# Side-chain replacements in a minibinder against a Nocardia STAS domain protein

The target is a STAS domain-containing protein from an unclassified Nocardia.

Target sequence: MQQRSHGANVVLAVEGEVDMSSAPVLNSALEQALRAHPPVLVVDMSKVEFFGSAGMSVLIAASDAQPNTLRVVPSYAVRRPIEVAALDQLLALFDTVEAALAAGGTPPIG

Starting binder sequence: NEEEEEEKEKIKLYEKIMMRAFDKFEEELEDGDEDKEEKLKRLKKKFRKKLKKFKKGGGNADSRRAFLELYIKVIFEFLNQ

The two are predicted to dock like this:
């Protein structure tokens, strides 16, 4: 996992599999990134090939701890369970890191 | 108090999310996928029972998180079937 700053915002890039053995690493990276209270934390999961329930629990807990901070860029493996479980109301999903960084708290288009 | 009211609102949101997800699963079931349909009905009943117990225990952040983790486990079990 790689963390980088984008102005005051943070981008955390995640690759490979997020399962029971790797979800704690993701959790620690999220906690570290959130400790600075960035206005936006983008979790780029566009290259995640497997996403299990442990990873879902980590994302939801991070979003609950600091509301309106976490933005997720999912792969299909990540997007499908979020949308099927209707958790897209609890997790802000974006198609690209650029879109996730550009979004304010208001509807797009203006 | 205000914290208790906030937790009750989150519980209501979770219930809405779960009902929407189960309804969506039912709408997306293919004709003749009766085994998945039967399993989904069992999961809905089991989950509503646990939600009822959670509501009786009152709303707080720890209970809400435990309930959501159970929901996530149940949904992933269904998706892996």
């Amino acid at each position: 996992m790689q963390q980088r700053s984008h102005g005051a915002n943070v981008v955390l890039a995640v690759e490979g599999e997020v399962d029971m053995s790797s979800a704690p690493v993701l959790n620690s990276a999220l906690e570290q990134a959130l400790r600075a209270h960035p206005p936006v934390l983008v979790v780029d999961m566009s290259k995640v090939e497997f996403f299990g329930s442990a990873g879902m629990s980590v994302l939801i807990a991070a979003s609950d701890a600091q509301p309106n901070t976490l933005r997720v860029v999912p792969s299909y493996a990540v997007r499908r369970p979020i949308e099927v479980a209707a958790l897209d109301q609890l997790l802000a999903l974006f198609d690209t890191v650029e879109a996730a960084l550009a979004a304010g708290g208001t509807p797009p288009i203006g | 108090n205000e914290e208790e009211e906030e937790e009750k609102e989150k519980i209501k949101l979770y219930e809405k999310i779960m009902m929407r997800a189960f309804d969506k699963f039912e709408e997306e079931l293919e004709d003749g996928d009766e085994d998945k349909e039967e399993k989904l009905k069992r999961l809905k009943k089991k989950f509503r029972k646990k939600l009822k117990k959670f509501k009786k225990g009152g709303g707080n952040a720890d209970s809400r998180r435990a309930f959501l983790e159970l929901y996530i486990k149940v949904i992933f079990e269904f998706l892996n079937q």

Every structure and binding outcome here comes from computation, and none from measurement.

## Trial 1: L13E/R20N

With L13E/R20N, the predicted interaction is essentially undisturbed, and the starting design is retained. Position 13, in the binder's first helix, makes no lasting contact as leucine or glutamate. N20 gives up the arginine's glancing touch on target Q89, and binder I17 loses target A86, apparently at little cost.

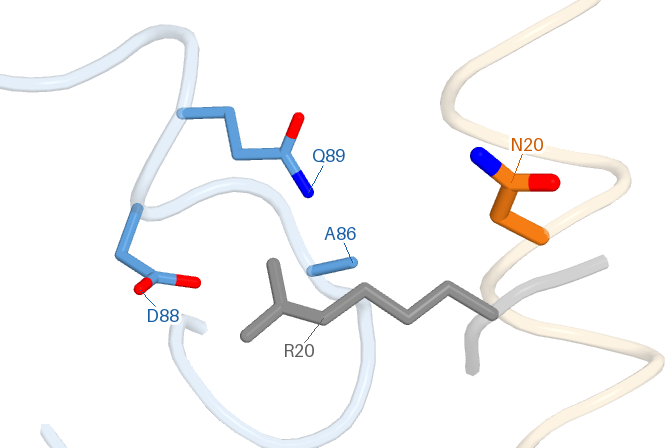
R20N beside target A86, D88 and Q89, with the old side chain gray, the new one orange and the target's residues blue. These views use one predicted model apiece and draw its polar contacts as dashes; the text goes by what most predictions agree on, which may be fewer bonds.

## Trial 2: L79F/Q81L

After L79F/Q81L, the binder is predicted to hold the target more tightly than the starting design does, and both replacements are kept. L79, in the third helix, lay against target P81 and V84. F79 keeps only V84, but the binder's terminal residue, previously unengaged, now covers both as L81. Binder F25 loses V84. Two nonpolar side chains plausibly bury this patch better, though their contributions cannot be separated.

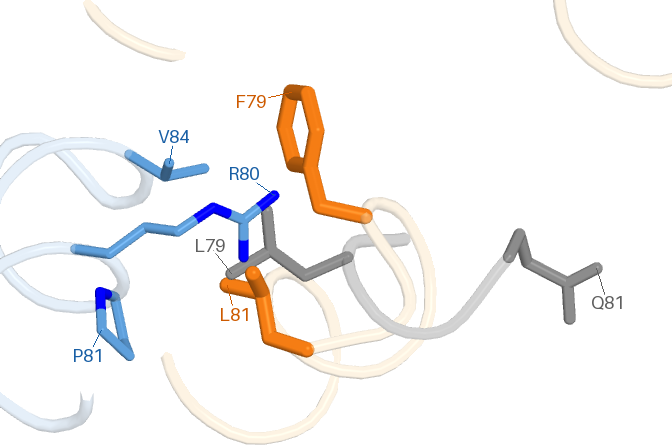
L79F/Q81L with target R80, P81 and V84.

## Trial 3: R64Y/F76I

Taken as a pair, R64Y/F76I appears to disfavor predicted binding strongly and is dropped. Both positions lie in the third helix, where R64 formed a salt bridge with target D64 and F76 rested against target G52, S53, M56 and P81. The variant cannot be placed reliably on the target, so its contacts are unknown. Losing the charge, the ring or both could be responsible.

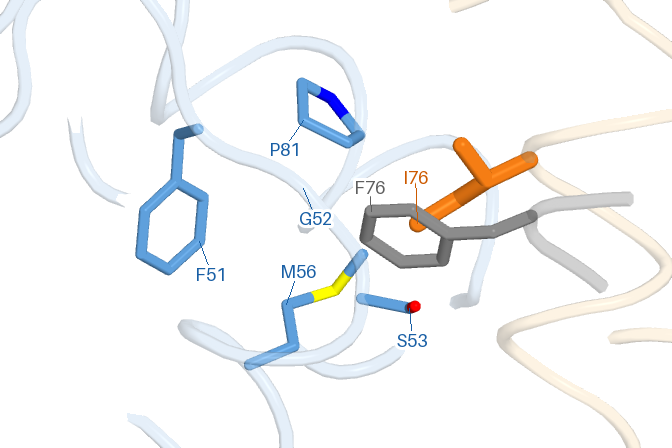
F76I with target F51, G52, S53, M56 and P81.

## Trial 4: L13F/I17Y

Due to L13F/I17Y, the modelled interaction is undermined, and the pair is discarded. Binder L13 touched target L90, while I17 spanned A86, Q89 and L90. Both new rings settle against Q89 only, and binder L68 loses target I60. Leaving the hydrophobic L90 less covered is a likely cost.

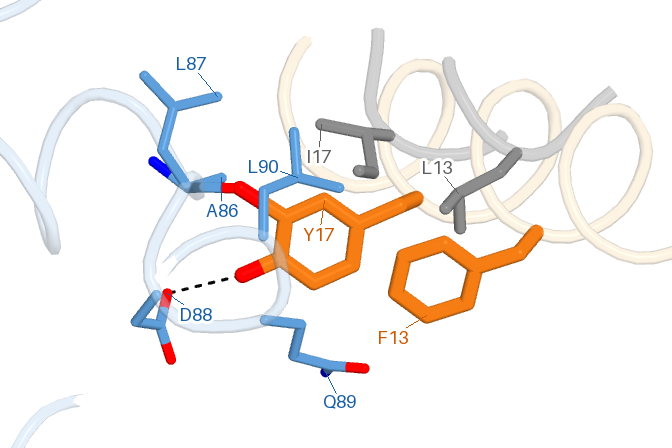
L13F/I17Y with target A86, L87, D88, Q89 and L90.

## Trial 5: R64T

After R64T, the binder is expected to grip more loosely than the best design so far, so arginine stays. Short, neutral threonine only grazes target D64, where arginine lay alongside it and formed a salt bridge. This single replacement suggests that reach and positive charge matter here.

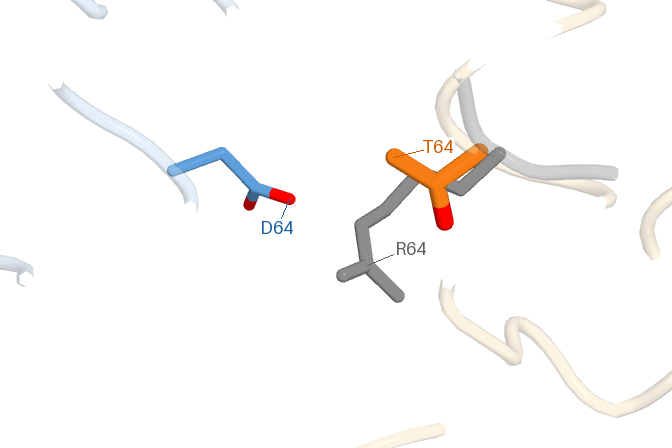
R64T with target D64.

## Trial 6: L68Y

Taken on its own, L68Y appears to favor binding in the model and is carried forward. From the third helix, leucine reached only target I60, whereas tyrosine extends across I60, A61 and D64. Elsewhere, binder K10 gains a hydrogen bond to the backbone of target D64, Y14 meets that same residue, and F25 meets target A85, although I72 loses target I60. The broad ring seems to fill space that leucine left open.

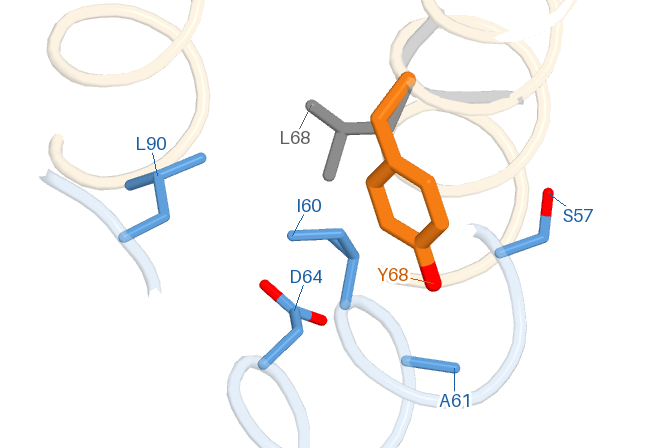
L68Y with target S57, I60, A61, D64 and L90.

## Trial 7: Y71F

Due to Y71F, the predicted interaction is severely undermined, and tyrosine is retained. Y71, in the third helix, touched target A85 and L87 and hydrogen-bonded to the A85 backbone. Phenylalanine keeps only L87. Binder Y14 and F25 lose target D64 and A85 respectively, while I72 regains target I60. Since only a hydroxyl is removed, its hydrogen bond is probably an important anchor.

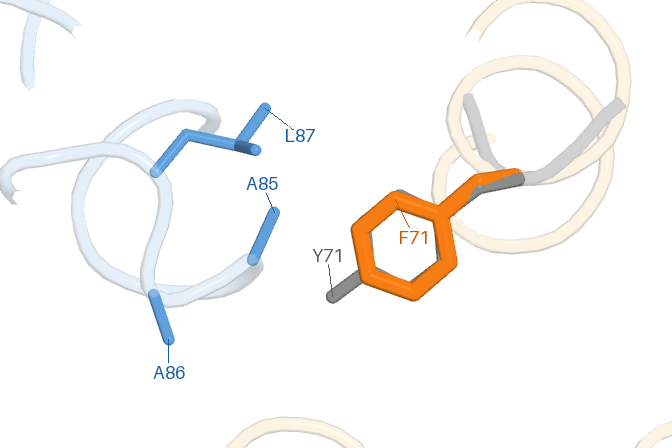
Y71F with target A85, A86 and L87.

## Trial 8: E69K

After E69K, the modelled hold is looser than that of the best design so far, and the replacement is dropped. Either side chain at this third-helix position just brushes target S57. Binder K24 gains a hydrogen bond to the backbone of target E83, while Y14 and F25 lose target D64 and A85. The local contacts do not explain why reversing the charge hurts.

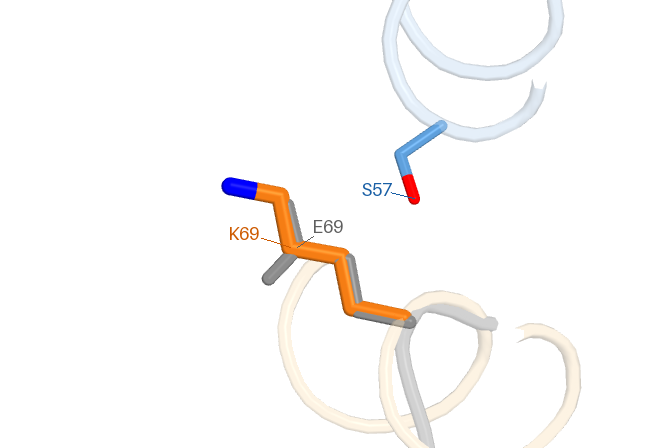
E69K with target S57.

## Trial 9: R65L

By itself, R65L appears to disfavor predicted binding heavily and is discarded. Leucine actually makes fuller contact, lying against target A61 and D64, where this third-helix arginine only skimmed A61. However, binder K10 and Y14 lose target D64, and F25 loses target A85. Removing a positive charge near the aspartate may cost more than the added contact returns.

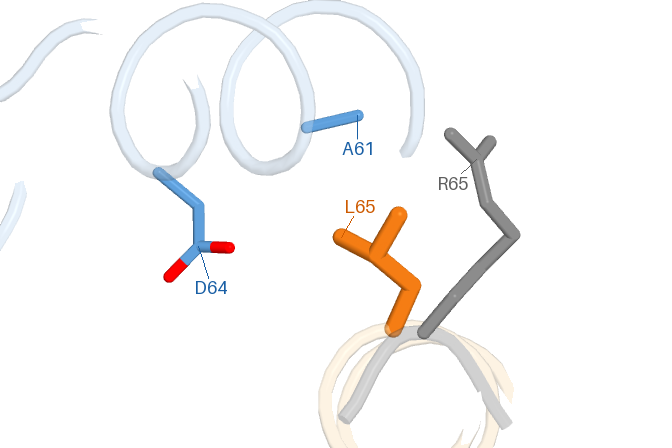
R65L with target A61 and D64.

## Trial 10: K10R/L13R

With K10R/L13R, the computed interaction is about as strong as before, and neither replacement is adopted. R10, in the first helix, preserves lysine's hydrogen bond to the backbone of target D64 and adds a salt bridge. R13 brushes target Q89, L90, I109 and G110, where leucine brushed only L90. Binder F25 and I72 pick up target A86 and I60. These extra contacts bring no clear net benefit.

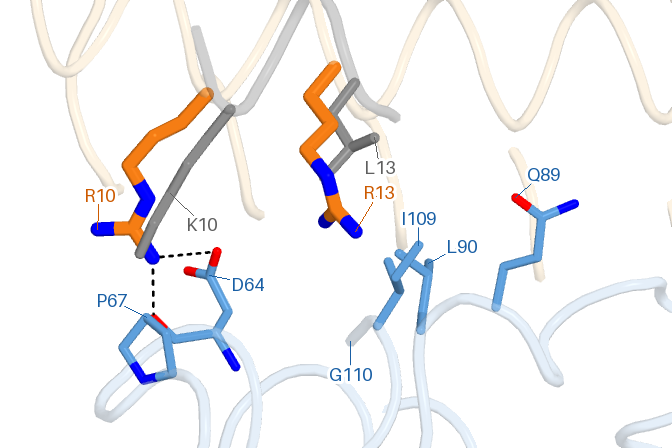
K10R/L13R with target D64, P67, Q89, L90, I109 and G110.

## Trial 11: E5K/F54A

After E5K/F54A, the binder is predicted to hold on more tightly than the best design so far, and the pair is kept. Neither position 5 in the first helix nor position 54 in the second engages the target, before or after. Binder I72 gains target I60, but the contacts hardly explain the result. An indirect effect through charge or helix arrangement is possible.

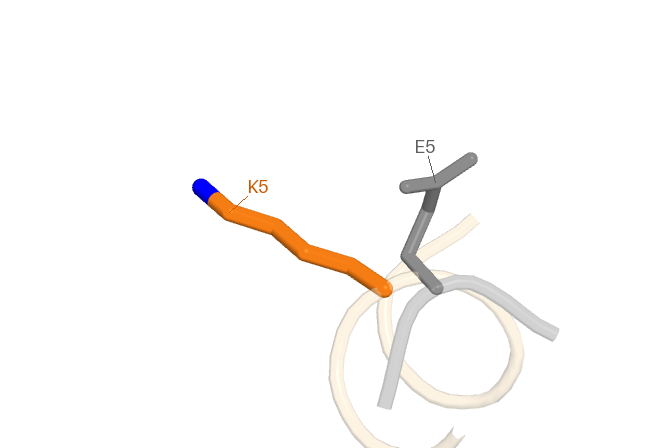
E5K, with no target residue close enough to be drawn.

## Trial 12: R64G/F76Y

Taken together, R64G/F76Y appears to disfavor modelled binding strongly and is dropped. Y76 keeps all of phenylalanine's contacts and adds hydrogen bonds to the backbone of target F51 and G52. G64, however, loses the salt bridge to target D64. Binder K10 forms one instead, but Y14 and Y68 lose that aspartate, and L81 loses target V84. Given trial 5, losing the arginine probably contributes, and glycine may also loosen the helix. The effect of Y76 alone remains unknown.

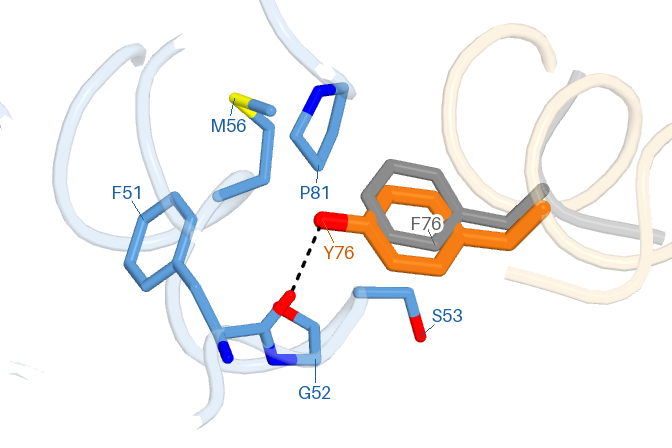
F76Y with target F51, G52, S53, M56 and P81.

## Trial 13: I17T/R64T

Due to I17T/R64T, the predicted interaction is greatly weakened, and both replacements are discarded. Binder I17 sat against target Q89 and L90, whereas the smaller, polar threonine only skims these, A86 and L87. T64 loses target D64, as do binder Y14 and Y68, although K10 again forms a salt bridge to it. The drop exceeds that for R64T in trial 5, hinting that thinner cover at position 17 adds to the cost.

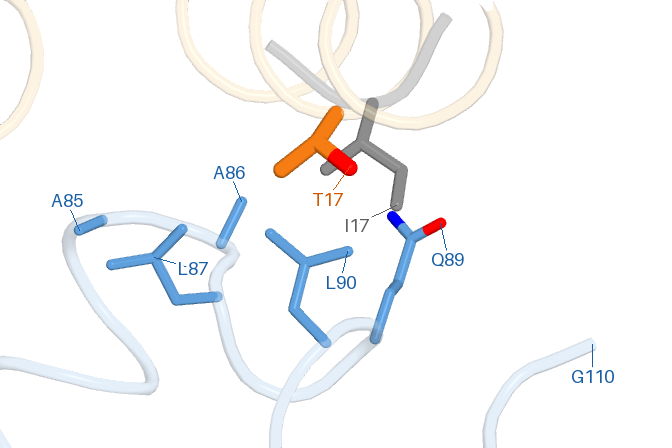
I17T with target A85, A86, L87, Q89, L90 and G110.

## Trial 14: L13K/Y68V

After L13K/Y68V, the expected grip is far looser than that of the best design so far, which is retained. K13 touches target L90 as leucine did. V68 keeps target I60 but no longer reaches A61 or D64. Binder I72 loses target I60, while K10 gains a salt bridge to target D64. In light of trial 6, losing the ring is the likelier cause.

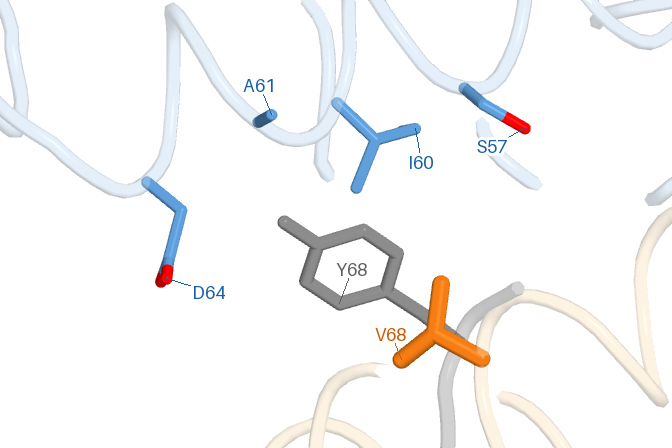
Y68V with target S57, I60, A61 and D64.

## Trial 15: N1S/L13R

As a pair, N1S/L13R appears to favor predicted binding and is carried forward. The binder's first residue stays clear of the target in either form. R13 maintains leucine's contact with target L90 and adds a hydrogen bond to the backbone of Q89, a dual role suited to arginine's long stem and polar tip. Credit remains uncertain, since L13R also featured in the neutral trial 10.

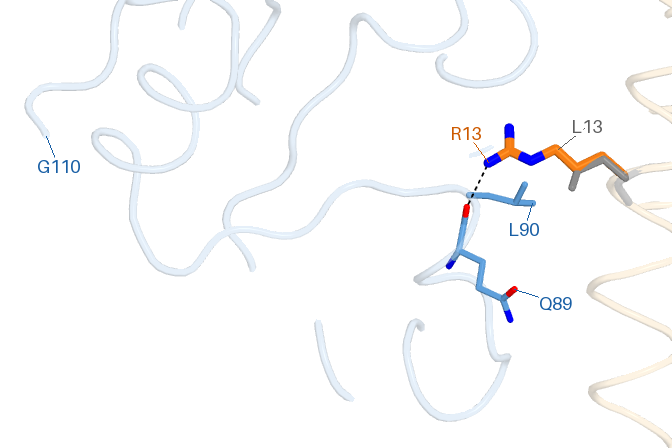
L13R with target Q89, L90 and G110.

## Trial 16: F25M/F76L

Due to F25M/F76L, the modelled interaction is badly undermined, and both phenylalanines stay. M25, in the first helix, loses light contacts with target V84 and A85. L76 retains target S53 and M56 but not G52 or P81. Binder I72 gains target L87, while K10 and Y14 lose target D64 and R13 loses its contact with target L90. Leucine may be too small to span the site at position 76, though M25 could share the blame.

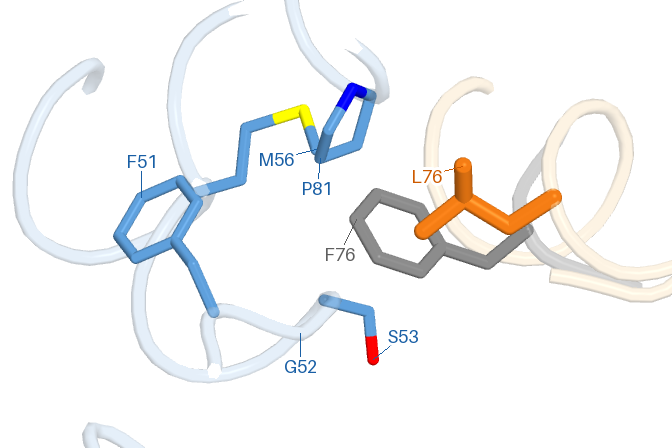
F76L with target F51, G52, S53, M56 and P81.

## Trial 17: Y14F/Y71R

After Y14F/Y71R, the predicted hold is much looser than that of the best design so far, and the pair is dropped. Y14, in the first helix, hydrogen-bonded to target D64 and touched both it and L90. Y71 bonded to the backbone of target A85 and touched A85 and L87. No dependable bound arrangement emerges for the variant. Losing Y71 was already costly in trial 7, so the part played by Y14F is unclear.

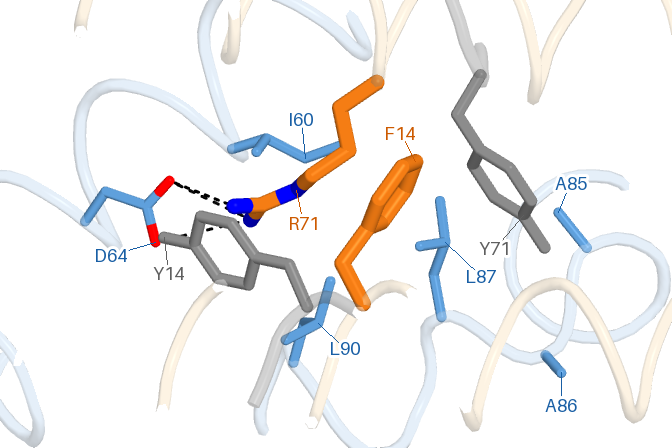
Y14F/Y71R with target I60, D64, A85, A86, L87 and L90.

## Trial 18: I17F/I75M

Taken together, I17F/I75M appears to favor computed binding and is kept. F17 adds target A86 and L87 to isoleucine's Q89 and L90, while M75, in the third helix, touches target A85 more lightly than I75 did. Binder R20 and F25 gain target Q89 and A85, and K24 bonds to the backbone of target E83. R13 loses its hydrogen bond, and Y71 keeps its bond but lies less closely against A85.

Wider nonpolar cover by F17 is a plausible, unisolated cause. Tyrosine here reached only Q89 in trial 4, perhaps because of its hydroxyl or the accompanying F13.

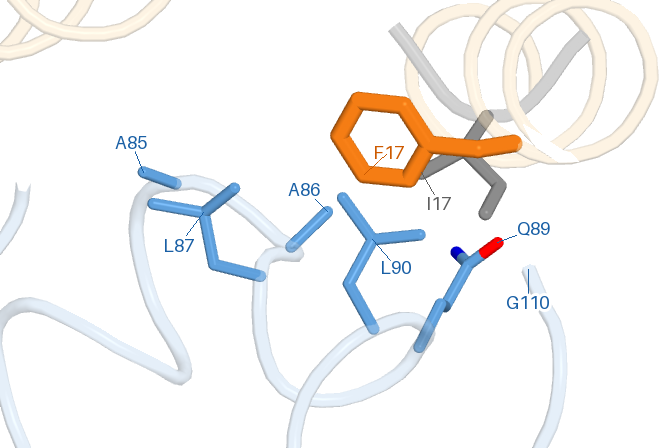
I17F with target A85, A86, L87, Q89, L90 and G110.

## Trial 19: Y14D/F17I

Due to Y14D/F17I, the predicted interaction is sharply weakened, and the pair is discarded. D14 loses tyrosine's hydrogen bond and contact with target D64 and only grazes L90, while I17 gives up target L87. Binder K10 loses target D64 and P67, and R13 loses target L90. New contacts from Y68 to target L90, and from Y71 and M75 to target A85, do not compensate. Earlier designs tolerated I17, so suspicion falls mainly on placing a short, acidic residue near the target's aspartate.

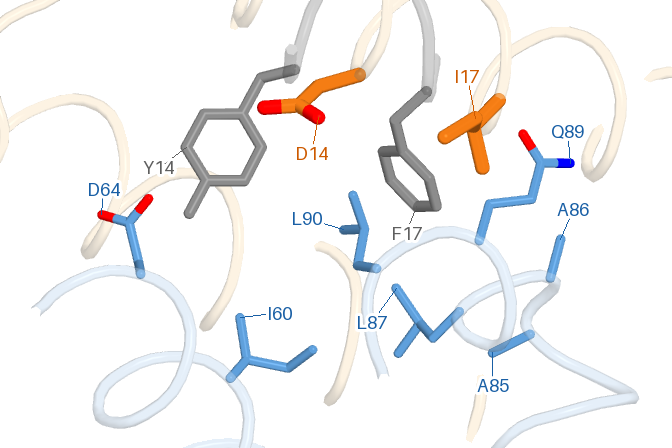
Y14D/F17I with target I60, D64, A85, A86, L87, Q89 and L90.

## The best design overall

The design from trial 18 is the best overall, with a confidently modelled interface and far better predicted binding than the start. It carries N1S/E5K/L13R/I17F/F54A/L68Y/I75M/L79F/Q81L.

Final binder sequence: SEEEKEEKEKIKRYEKFMMRAFDKFEEELEDGDEDKEEKLKRLKKKFRKKLKKAKKGGGNADSRRAFYELYIKVMFEFFNL

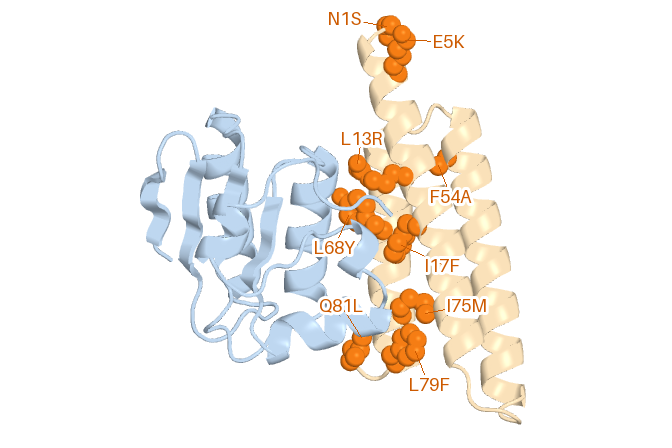
The final complex, with the target pale blue, the binder pale orange and the side chains that differ from the start as orange spheres.

## What this target wants from a binder

The predictions favor an interface carried by the binder's first and third helices. The clearest evidence, from single replacements, concerns the third: tyrosine at 71 to bond to the backbone of target A85, a broad ring at 68 across target I60, A61 and D64, and arginines at 64 and 65 near that aspartate.

Paired replacements suggest, less firmly, phenylalanine at 76 over target G52, S53, M56 and P81, phenylalanine at 17 over target A86, L87, Q89 and L90, and tyrosine at 14 between target D64 and L90. Nonpolar F79 and L81 suit the patch formed by target P81 and V84. Binder K10 and I72 also contribute contacts, though I72 is never varied, and R13 offers a possible benefit.

The predictions argue against removing the Y71 hydroxyl, neutralizing R64 or R65, or reversing the charge of E69. More tentatively, they disfavor shrinking the rings at 68 and 76, a small polar residue at 17, and an acid at 14. An added hydrogen bond or salt bridge does not by itself ensure better predicted binding, especially when these anchors are lost.